Side-chain swaps in a nanobody directed at ribosomal protein uS17

The target is small ribosomal subunit protein uS17 from Nitrososphaerota: MKNIGLNIEQPTTDCDDHHCPFHGQISIRGKLIQAKLIKTKARRTAVVRIEFFHYVKKYMRYEKRRRNIIAHISPCLNVNDNDSVTIGECRPLSKNVSFVVLGRVN

The starting binder is a nanobody (VHH) of 118 residues: QVQLVQSGGGLVQAGGSLRLSCAASVRDYSIHSMGWYRQAPGKQRELVADIFSDGSPIYADSGKGRFTISRDNAKNTVYLQMNRLKPEDTAVYYCHAIIDNEDGDEAWGQGTQVTVSS

Computed backbone of the complex, before any changes:
């Protein structure tokens, strides 16, 4: 299991997932974002909800917005629906998938 | 919406080979992963193999070393080469896909029978 250079609780189980940031070949680069795990789908895929701020020019201020994205989740992680998780940016795994779940936020 | 069209399958003697194909049609999004599940009589549906759009595969232990999954992204088509087939591989094989929209929508093929006789 490799050190991913972050202060995140490491998983206690092994996996053979090539896209796992701990046991595979994926390196975390770029943003770290807190998100809410909405649900885990088949094929090591999670739907997560992120919050961000959007500048509204008409009112010259920021609005909090939310949207769902999909992220990779390796089988070695122990997370449940509605958990707060950290997701880390990686190389695009597909056109619209560029994040992996790193673990639960304590 | 995603539609999956399966081809291949059928009857083969033990030790033989089959090649399954599945083509996807999708608008406005890409296919994040495609692959196969199978379901034998009286058993739960189980993953056989999957491949992500970057070409990274996942294989279940039951077919590891005998099955090879590959993907042609230009055709949105996935192929499963099944070698050294055993009677235990007899099942209905279902193509499955996840698209990369916000909901991670999934699609299933109708299934194709693979029968391996002794």
């Amino acid at each position: 299991m490799k050190n991913i250079g972050l202060n995140i609780e490491q998983p206690t189980t092994d996996c053979d997932d090539h896209h796992c940031p701990f046991h595979g070949q994926i390196s975390i680069r770029g943003k770290l974002i807190q998100a809410k795990l909405i649900k885990t789908k088949a094929r090591r895929t999670a739907v997560v909800r992120i919050e961000f701020f959007h500048y509204v020019k008409k009112y010259m201020r920021y609005e909090k917005r939310r949207r769902n994205i999909i992220a990779h989740i390796s089988p070695c992680l122990n997370v449940n629906d509605n958990d707060s998780v950290t997701i880390g940016e990686c190389r695009p795994l597909s056109k619209n998938v560029s994040f992996v779940v790193l673990g639960r936020v304590n | 919406q995603v539609q999956l069209v399966q081809s291949g399958g059928g009857l083969v003697q033990a030790g033989g080979s089959l090649r399954l194909s599945c083509a996807a049609s999708v608008r406005d999004y890409s296919i994040h992963s495609m692959g196969w599940y199978r379901q034998a009589p009286g058993k739960q549906r189980e993953l056989v193999a999957d491949i992500f759009s970057d070409g990274s595969p996942i294989y279940a232990d039951s077919g590891k070393g005998r099955f090879t999954i590959s993907r042609d992204n230009a055709k949105n088509t996935v192929y499963l080469q099944m070698n050294r087939l055993k009677p235990e591989d007899t099942a209905v094989y279902y193509c499955h896909a996840i698209i990369d929209n916000e909901d991670g929508d999934e699609a299933w093929g109708q299934g194709t029978q693979v029968t391996v006789s002794s």

The site consists largely of target loops, which present D16 to H19, the basic stretch around R43 and R44, and R91 to V97, with strands alongside. The nanobody meets it with all three complementarity-determining regions (CDRs) and a few framework residues. Numbering is sequential along each chain and follows no antibody scheme. Every structure and binding effect described here is computed, not measured. Each mutant is made from, and compared with, the best design so far, called the template.

1. With D50G installed, the nanobody is predicted to be a far inferior binder. In the template, D50 of CDR2 lies against target R43 and forms a salt bridge with it. Glycine offers neither charge nor side chain, and the mutant has no reliable placement on the target, which suggests that the charge pair helps anchor the complex. D50 stays.

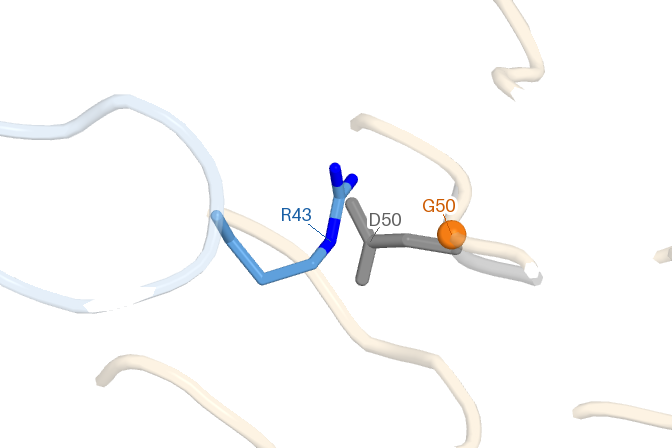
D50G beside target R43, with the old side chain in gray, the new residue in orange and the target in blue. The close-ups each come from a single predicted structure, whose polar contacts are dashed; a bond that most other predictions lack is treated as absent in the text.

2. The mutant carrying H32Y and F52D is predicted to outperform the template. In CDR1, tyrosine keeps histidine's packing against target S94 and V97, adds T45, and hydrogen-bonds to H72 instead of S94. In CDR2, where phenylalanine rested on target H19, aspartate hydrogen-bonds to it and forms a salt bridge with R44. The pose shifts, and binder D50 changes partner from target R43 to R44. Either swap could account for the gain, and both enter the template.

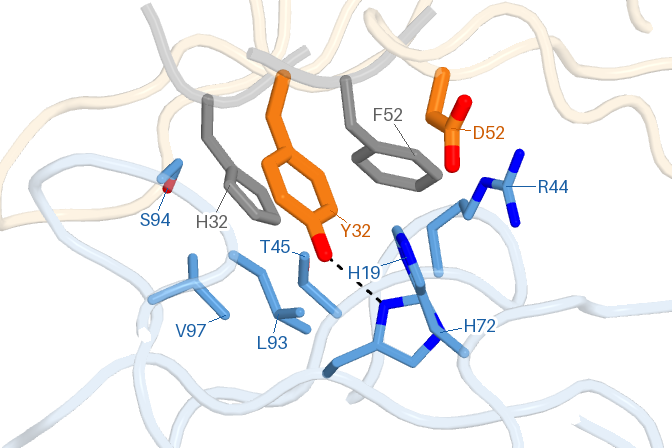
H32Y and F52D among target H19, R44, T45, H72, S94 and V97.

3. With Y32D, D52E and I98V, the binder is expected to hold the target far less firmly. The swaps remove the ring that meets target T45, S94 and V97, lengthen the acid paired with target R44, and shorten a CDR3 side chain lying against target K41, A42, R44 and T45. No dependable pose emerges, and this mutant alone cannot apportion the loss. The template is unchanged.

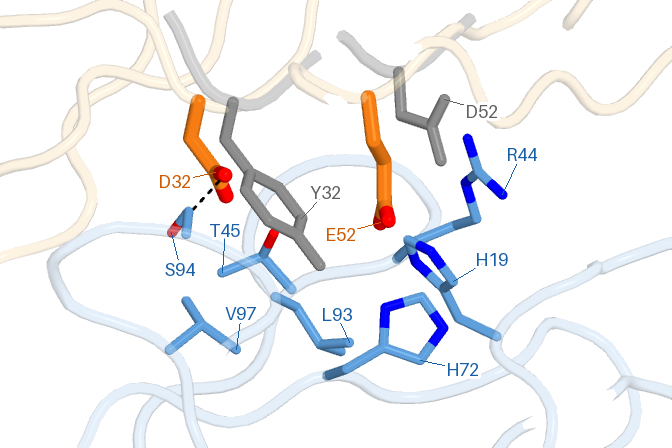
Y32D and D52E with target H19, R44, T45, H72, S94 and V97.

4. For the Y32S variant, the modelled interface binds far worse, and its geometry is uncertain. Serine retains a hydroxyl but is probably too short to reach target H72 or to cover T45, S94 and V97 as tyrosine does. Because this swap stands alone, it points directly to the value of the large aromatic side chain, and binder Y32 is retained.

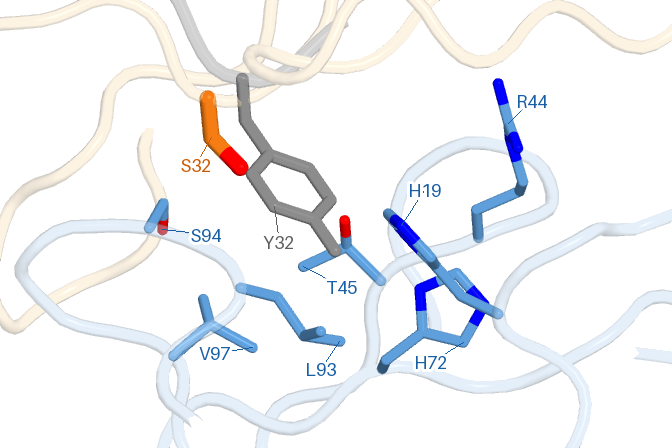
Y32S and the surrounding target residues, including T45, H72, S94 and V97.

5. As far as predicted binding goes, the combination of S33D, I58M and N101D is strongly detrimental. In the template, binder S33 only grazes target R44, and binder N101 only grazes target I70 and N96, whereas I58 of CDR2 sits against target D17 and R44. The mutant cannot be placed reliably, so the cost of the added acids cannot be separated from that of the flexible methionine. None is kept.

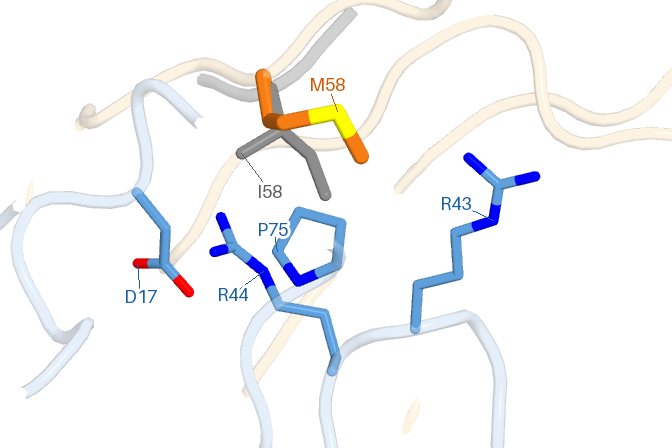
I58M laid onto the earlier design's pose, with target D17, R43, R44 and P75.

6. With D52E, the binder is expected to bind about as tightly as the template. Glutamate preserves the hydrogen bond to target H19 and the salt bridge with R44, and also reaches H72, though to no evident net benefit. The position appears to accept an acid of either length, making this swap an unlikely sole cause of the loss in mutant 3. The template keeps D52.

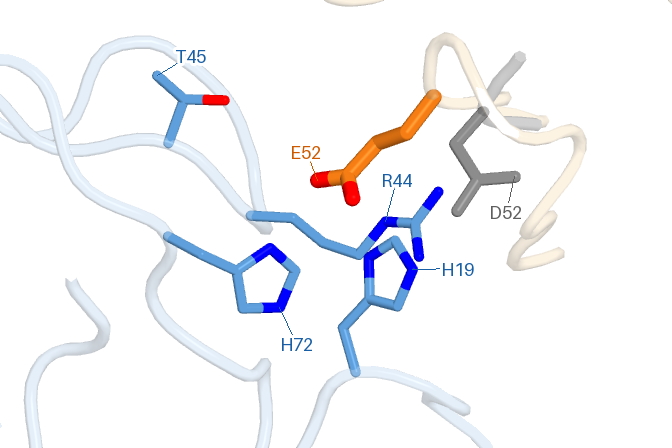
D52E with target H19, R44, T45 and H72.

7. With S33V installed, the nanobody is predicted to be a superior binder. This CDR1 serine skims target R44, and valine likewise only skims R43, R44 and T45, so direct contact explains little. Nearby, however, binder D50 regains its salt bridge with target R43, and binder Y32 and D52 settle against target L93 and H19 respectively, while some contacts with target K41 and A42 lapse. Valine may help position its neighbours, and it joins the template.

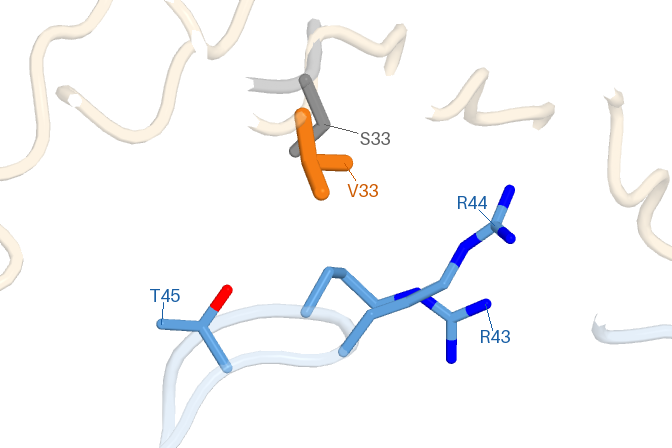
S33V next to target R43, R44 and T45.

8. The CDR2 mutant S53N, S56E and P57R is predicted to underperform the template. Binder N53 preserves the hydrogen bond to the backbone of target L93. Binder E56 still lies against target H18 but loses the backbone hydrogen bond to R44, and the new arginine finds no stable partner where proline brushed target D16 and R44. The lost bond may contribute, although no swap is isolated. All three are discarded.

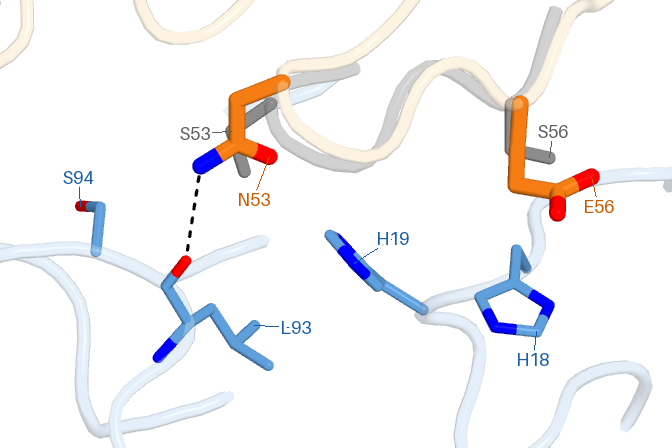
S53N and S56E with target H18, H19, L93 and S94.

9. With G104A, the binder is expected to hold the target less firmly. In the template, this CDR3 glycine hydrogen-bonds through its backbone to target K39. The mutant adopts a different pose, in which alanine makes no lasting contact with the target. The added methyl may be awkward for the loop in this sequence context, and the template is unchanged.

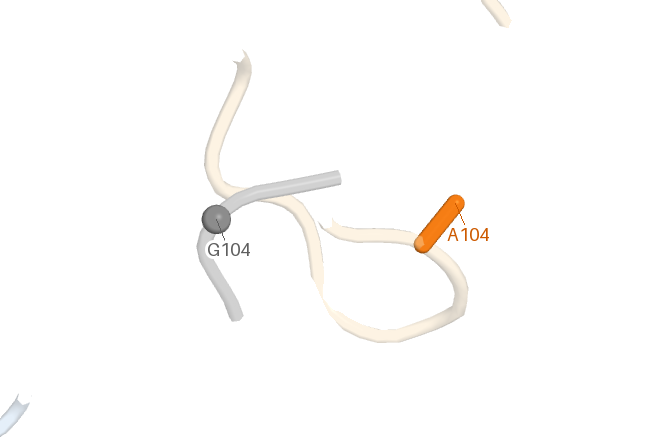
G104A with the old binder laid onto the new pose and no target residue near enough to draw.

10. For the variant with V33D, N101D and D103Y, the modelled interface binds far worse, with no trustworthy pose. All three original residues touch the target only lightly: the valine at target R43 to T45, the asparagine at I70 and N96, and the aspartate at K39 and V47. Such contacts do not explain so large a loss. Mutant 5 also has aspartates at binder positions 33 and 101, which casts suspicion on them without isolating either. The template stands.

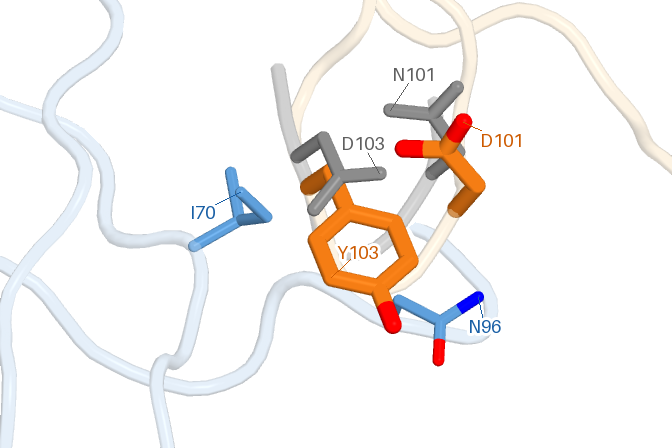
D103Y and N101D with target I70 and N96.

11. As far as predicted binding goes, Y32D together with S56A is strongly detrimental. Binder A56 keeps serine's contact with target H18 and its backbone hydrogen bond to R44. Binder D32, by contrast, loses the hydrogen bond to target H72 and the packing against L93, S94 and V97, leaving only glancing contact. The salt bridge from binder K64 to target D16 also disappears. Given mutant 4, loss of the tyrosine is the likelier cause, and neither swap is kept.

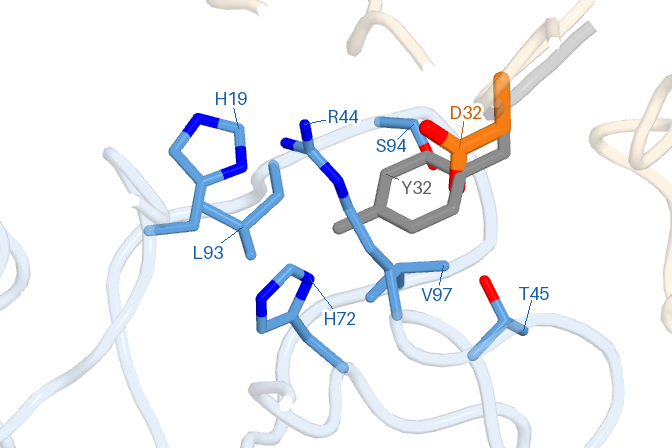
Y32D among target residues including T45, H72, L93, S94 and V97.

12. With S53R, D100E and G104A, the binder is expected to bind more tightly. Binder R53 trades a hydrogen bond to the backbone of target L93 for packing against S94. In CDR3, E100 retains hydrogen bonds to target S94 and N96 but not K95, while A104 keeps the backbone bond to target K39. The contacts offer no clear reason for the gain. Since G104A alone is unfavorable in mutant 9, its companions apparently accommodate or outweigh it. All three enter the template.

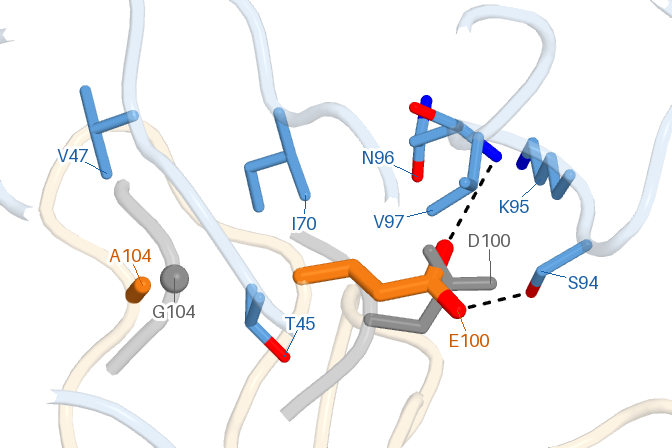
D100E and G104A with target T45, V47, I70 and S94 to V97.

13. With Y32D and D103N installed, the nanobody is predicted to be a far inferior binder, and it has no well-defined pose. Binder D103 bonds to target K39 through its backbone, which asparagine could in principle also do. Aspartate, however, cannot reproduce the fit of binder Y32 against target T45, H72, S94 and V97, so the missing ring is again the more plausible cause. The template is retained.

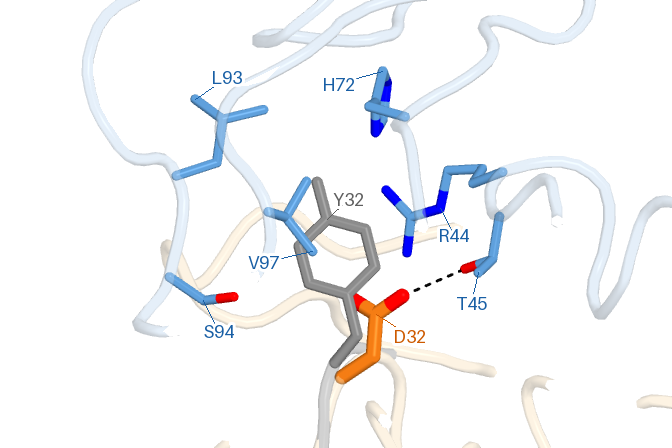
Y32D with target R44, T45, H72, L93, S94 and V97.

14. The mutant carrying S56F and A104V is predicted to underperform the template. Phenylalanine rests on target H18 but gives up serine's hydrogen bonds to the H18 backbone and to R44. Valine gains packing against target T45, V47 and I70 but loses the backbone bond to K39. The added nonpolar contact seems not to repay the lost polar bonds, although the swaps cannot be judged separately. Neither is carried forward.

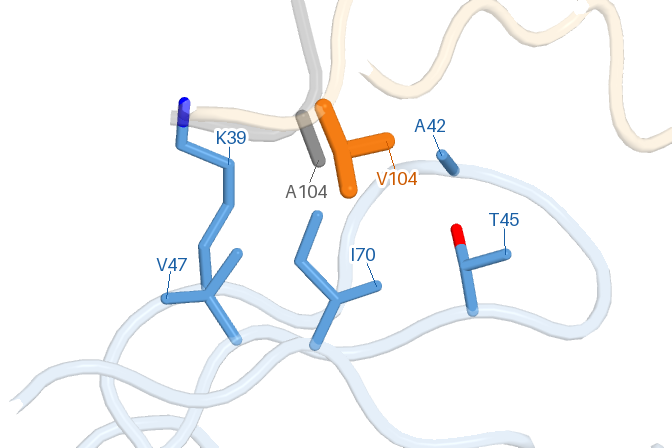
A104V with target K39, A42, T45, V47 and I70.

15. With D50Q and I98T, the binder is expected to hold the target far less firmly, and no credible pose is found. Glutamine removes the charge with which binder D50 bridges target R43 and R44. Threonine puts a smaller, polar side chain where binder I98 lies against target A42, R43 and T45. The result agrees with mutant 1 on the need for the acid, but either swap may contribute, and both are dropped.

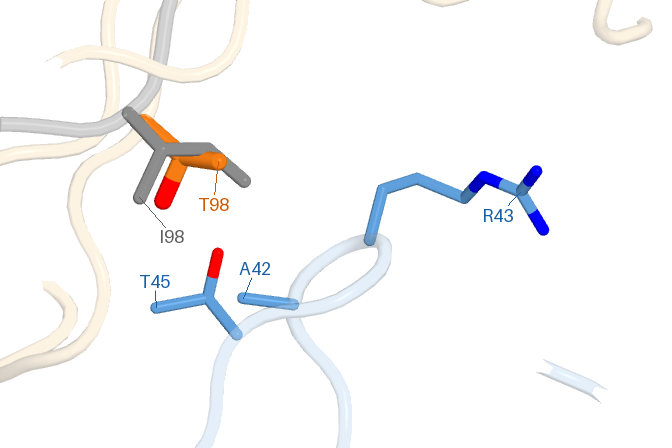
I98T laid onto the earlier design's pose, with target A42, R43 and T45.

16. For the I58E variant, the modelled interface binds far worse and has no settled geometry. Binder I58 fits against target D16, D17, R44 and P75. Although glutamate might pair with the arginine, it would also bring a negative charge beside two aspartates and sacrifice nonpolar packing, which together probably explain the loss. The isoleucine stays.

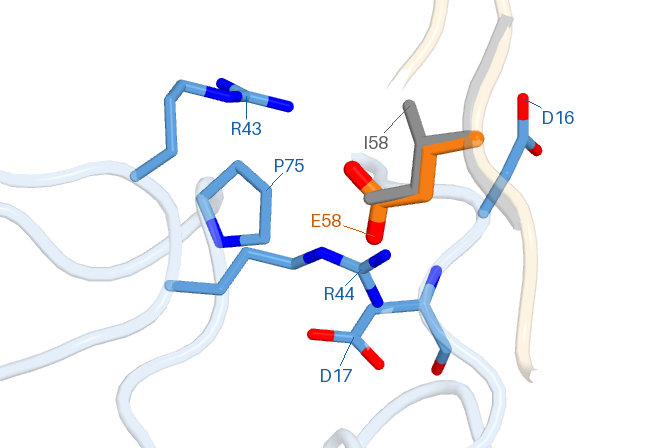
I58E laid onto the earlier design's pose, with target D16, D17, R43, R44 and P75.

17. As far as predicted binding goes, I98Y is strongly detrimental. Binder I98 nestles against target A42, R43 and T45, and with tyrosine in its place the nanobody cannot be positioned with confidence. The ring is probably too bulky for the space beside this target loop. The template keeps I98.

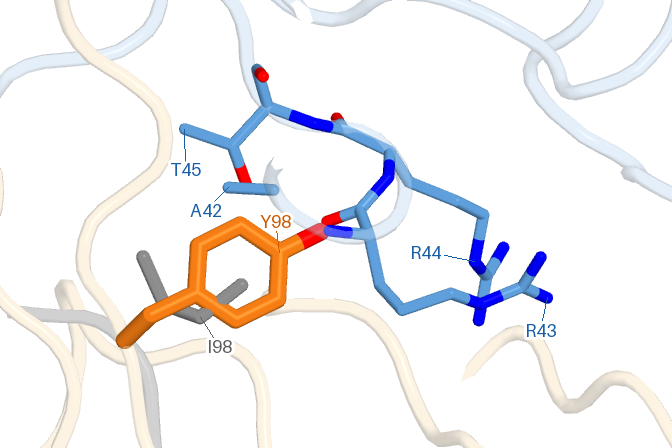
I98Y laid onto the earlier design's pose, with target A42, R43, R44 and T45.

The best design overall is mutant 12, which carries H32Y, S33V, F52D, S53R, D100E and G104A. It is predicted to bind far better than the starting nanobody, and its interface is modelled with confidence. Its sequence is: QVQLVQSGGGLVQAGGSLRLSCAASVRDYSIYVMGWYRQAPGKQRELVADIDRDGSPIYADSGKGRFTISRDNAKNTVYLQMNRLKPEDTAVYYCHAIIENEDADEAWGQGTQVTVSS

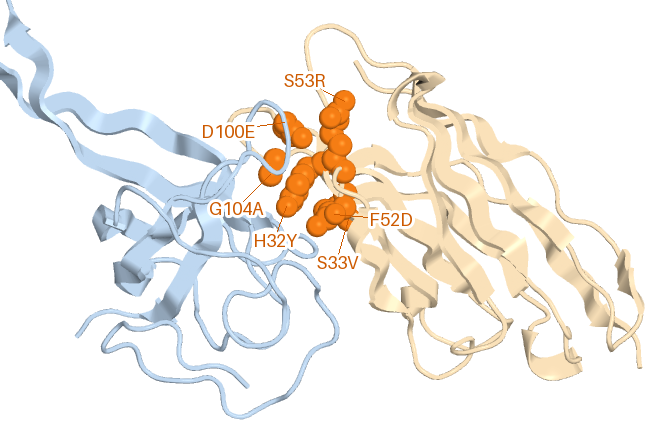
The whole final complex, with the target in pale blue, the binder in pale orange and the side chains that differ from the start as orange spheres.

The predictions favor a binder that meets the target's arginines with well-placed acids. Binder D50 pairs with target R43 and R44, and binder position 52, as either aspartate or glutamate, engages target R44 and H19. Salt bridges from binder D54 to target R91, binder K64 to target D16 and binder E106 to target K39 extend the pattern, though no swap tests them. Tyrosine is favored at binder position 32, where it covers target T45, S94 and V97 and hydrogen-bonds to H72.

Around these anchors, the predictions favor branched nonpolar side chains on the binder: valine at 33 and isoleucine at 58 and 98. Serine at 56 and a small residue at 104 suit the hydrogen bonds made there, although R53, E100 and A104 are supported only as a set. The changes to avoid in the binder are removing the acid at 50, replacing the ring at 32 with a short polar side chain, placing an acid at 58 and crowding 98 with an aromatic ring. On less direct evidence, the predictions also disfavor aspartates at 33 and 101 together, and added bulk at 56 and 104 together.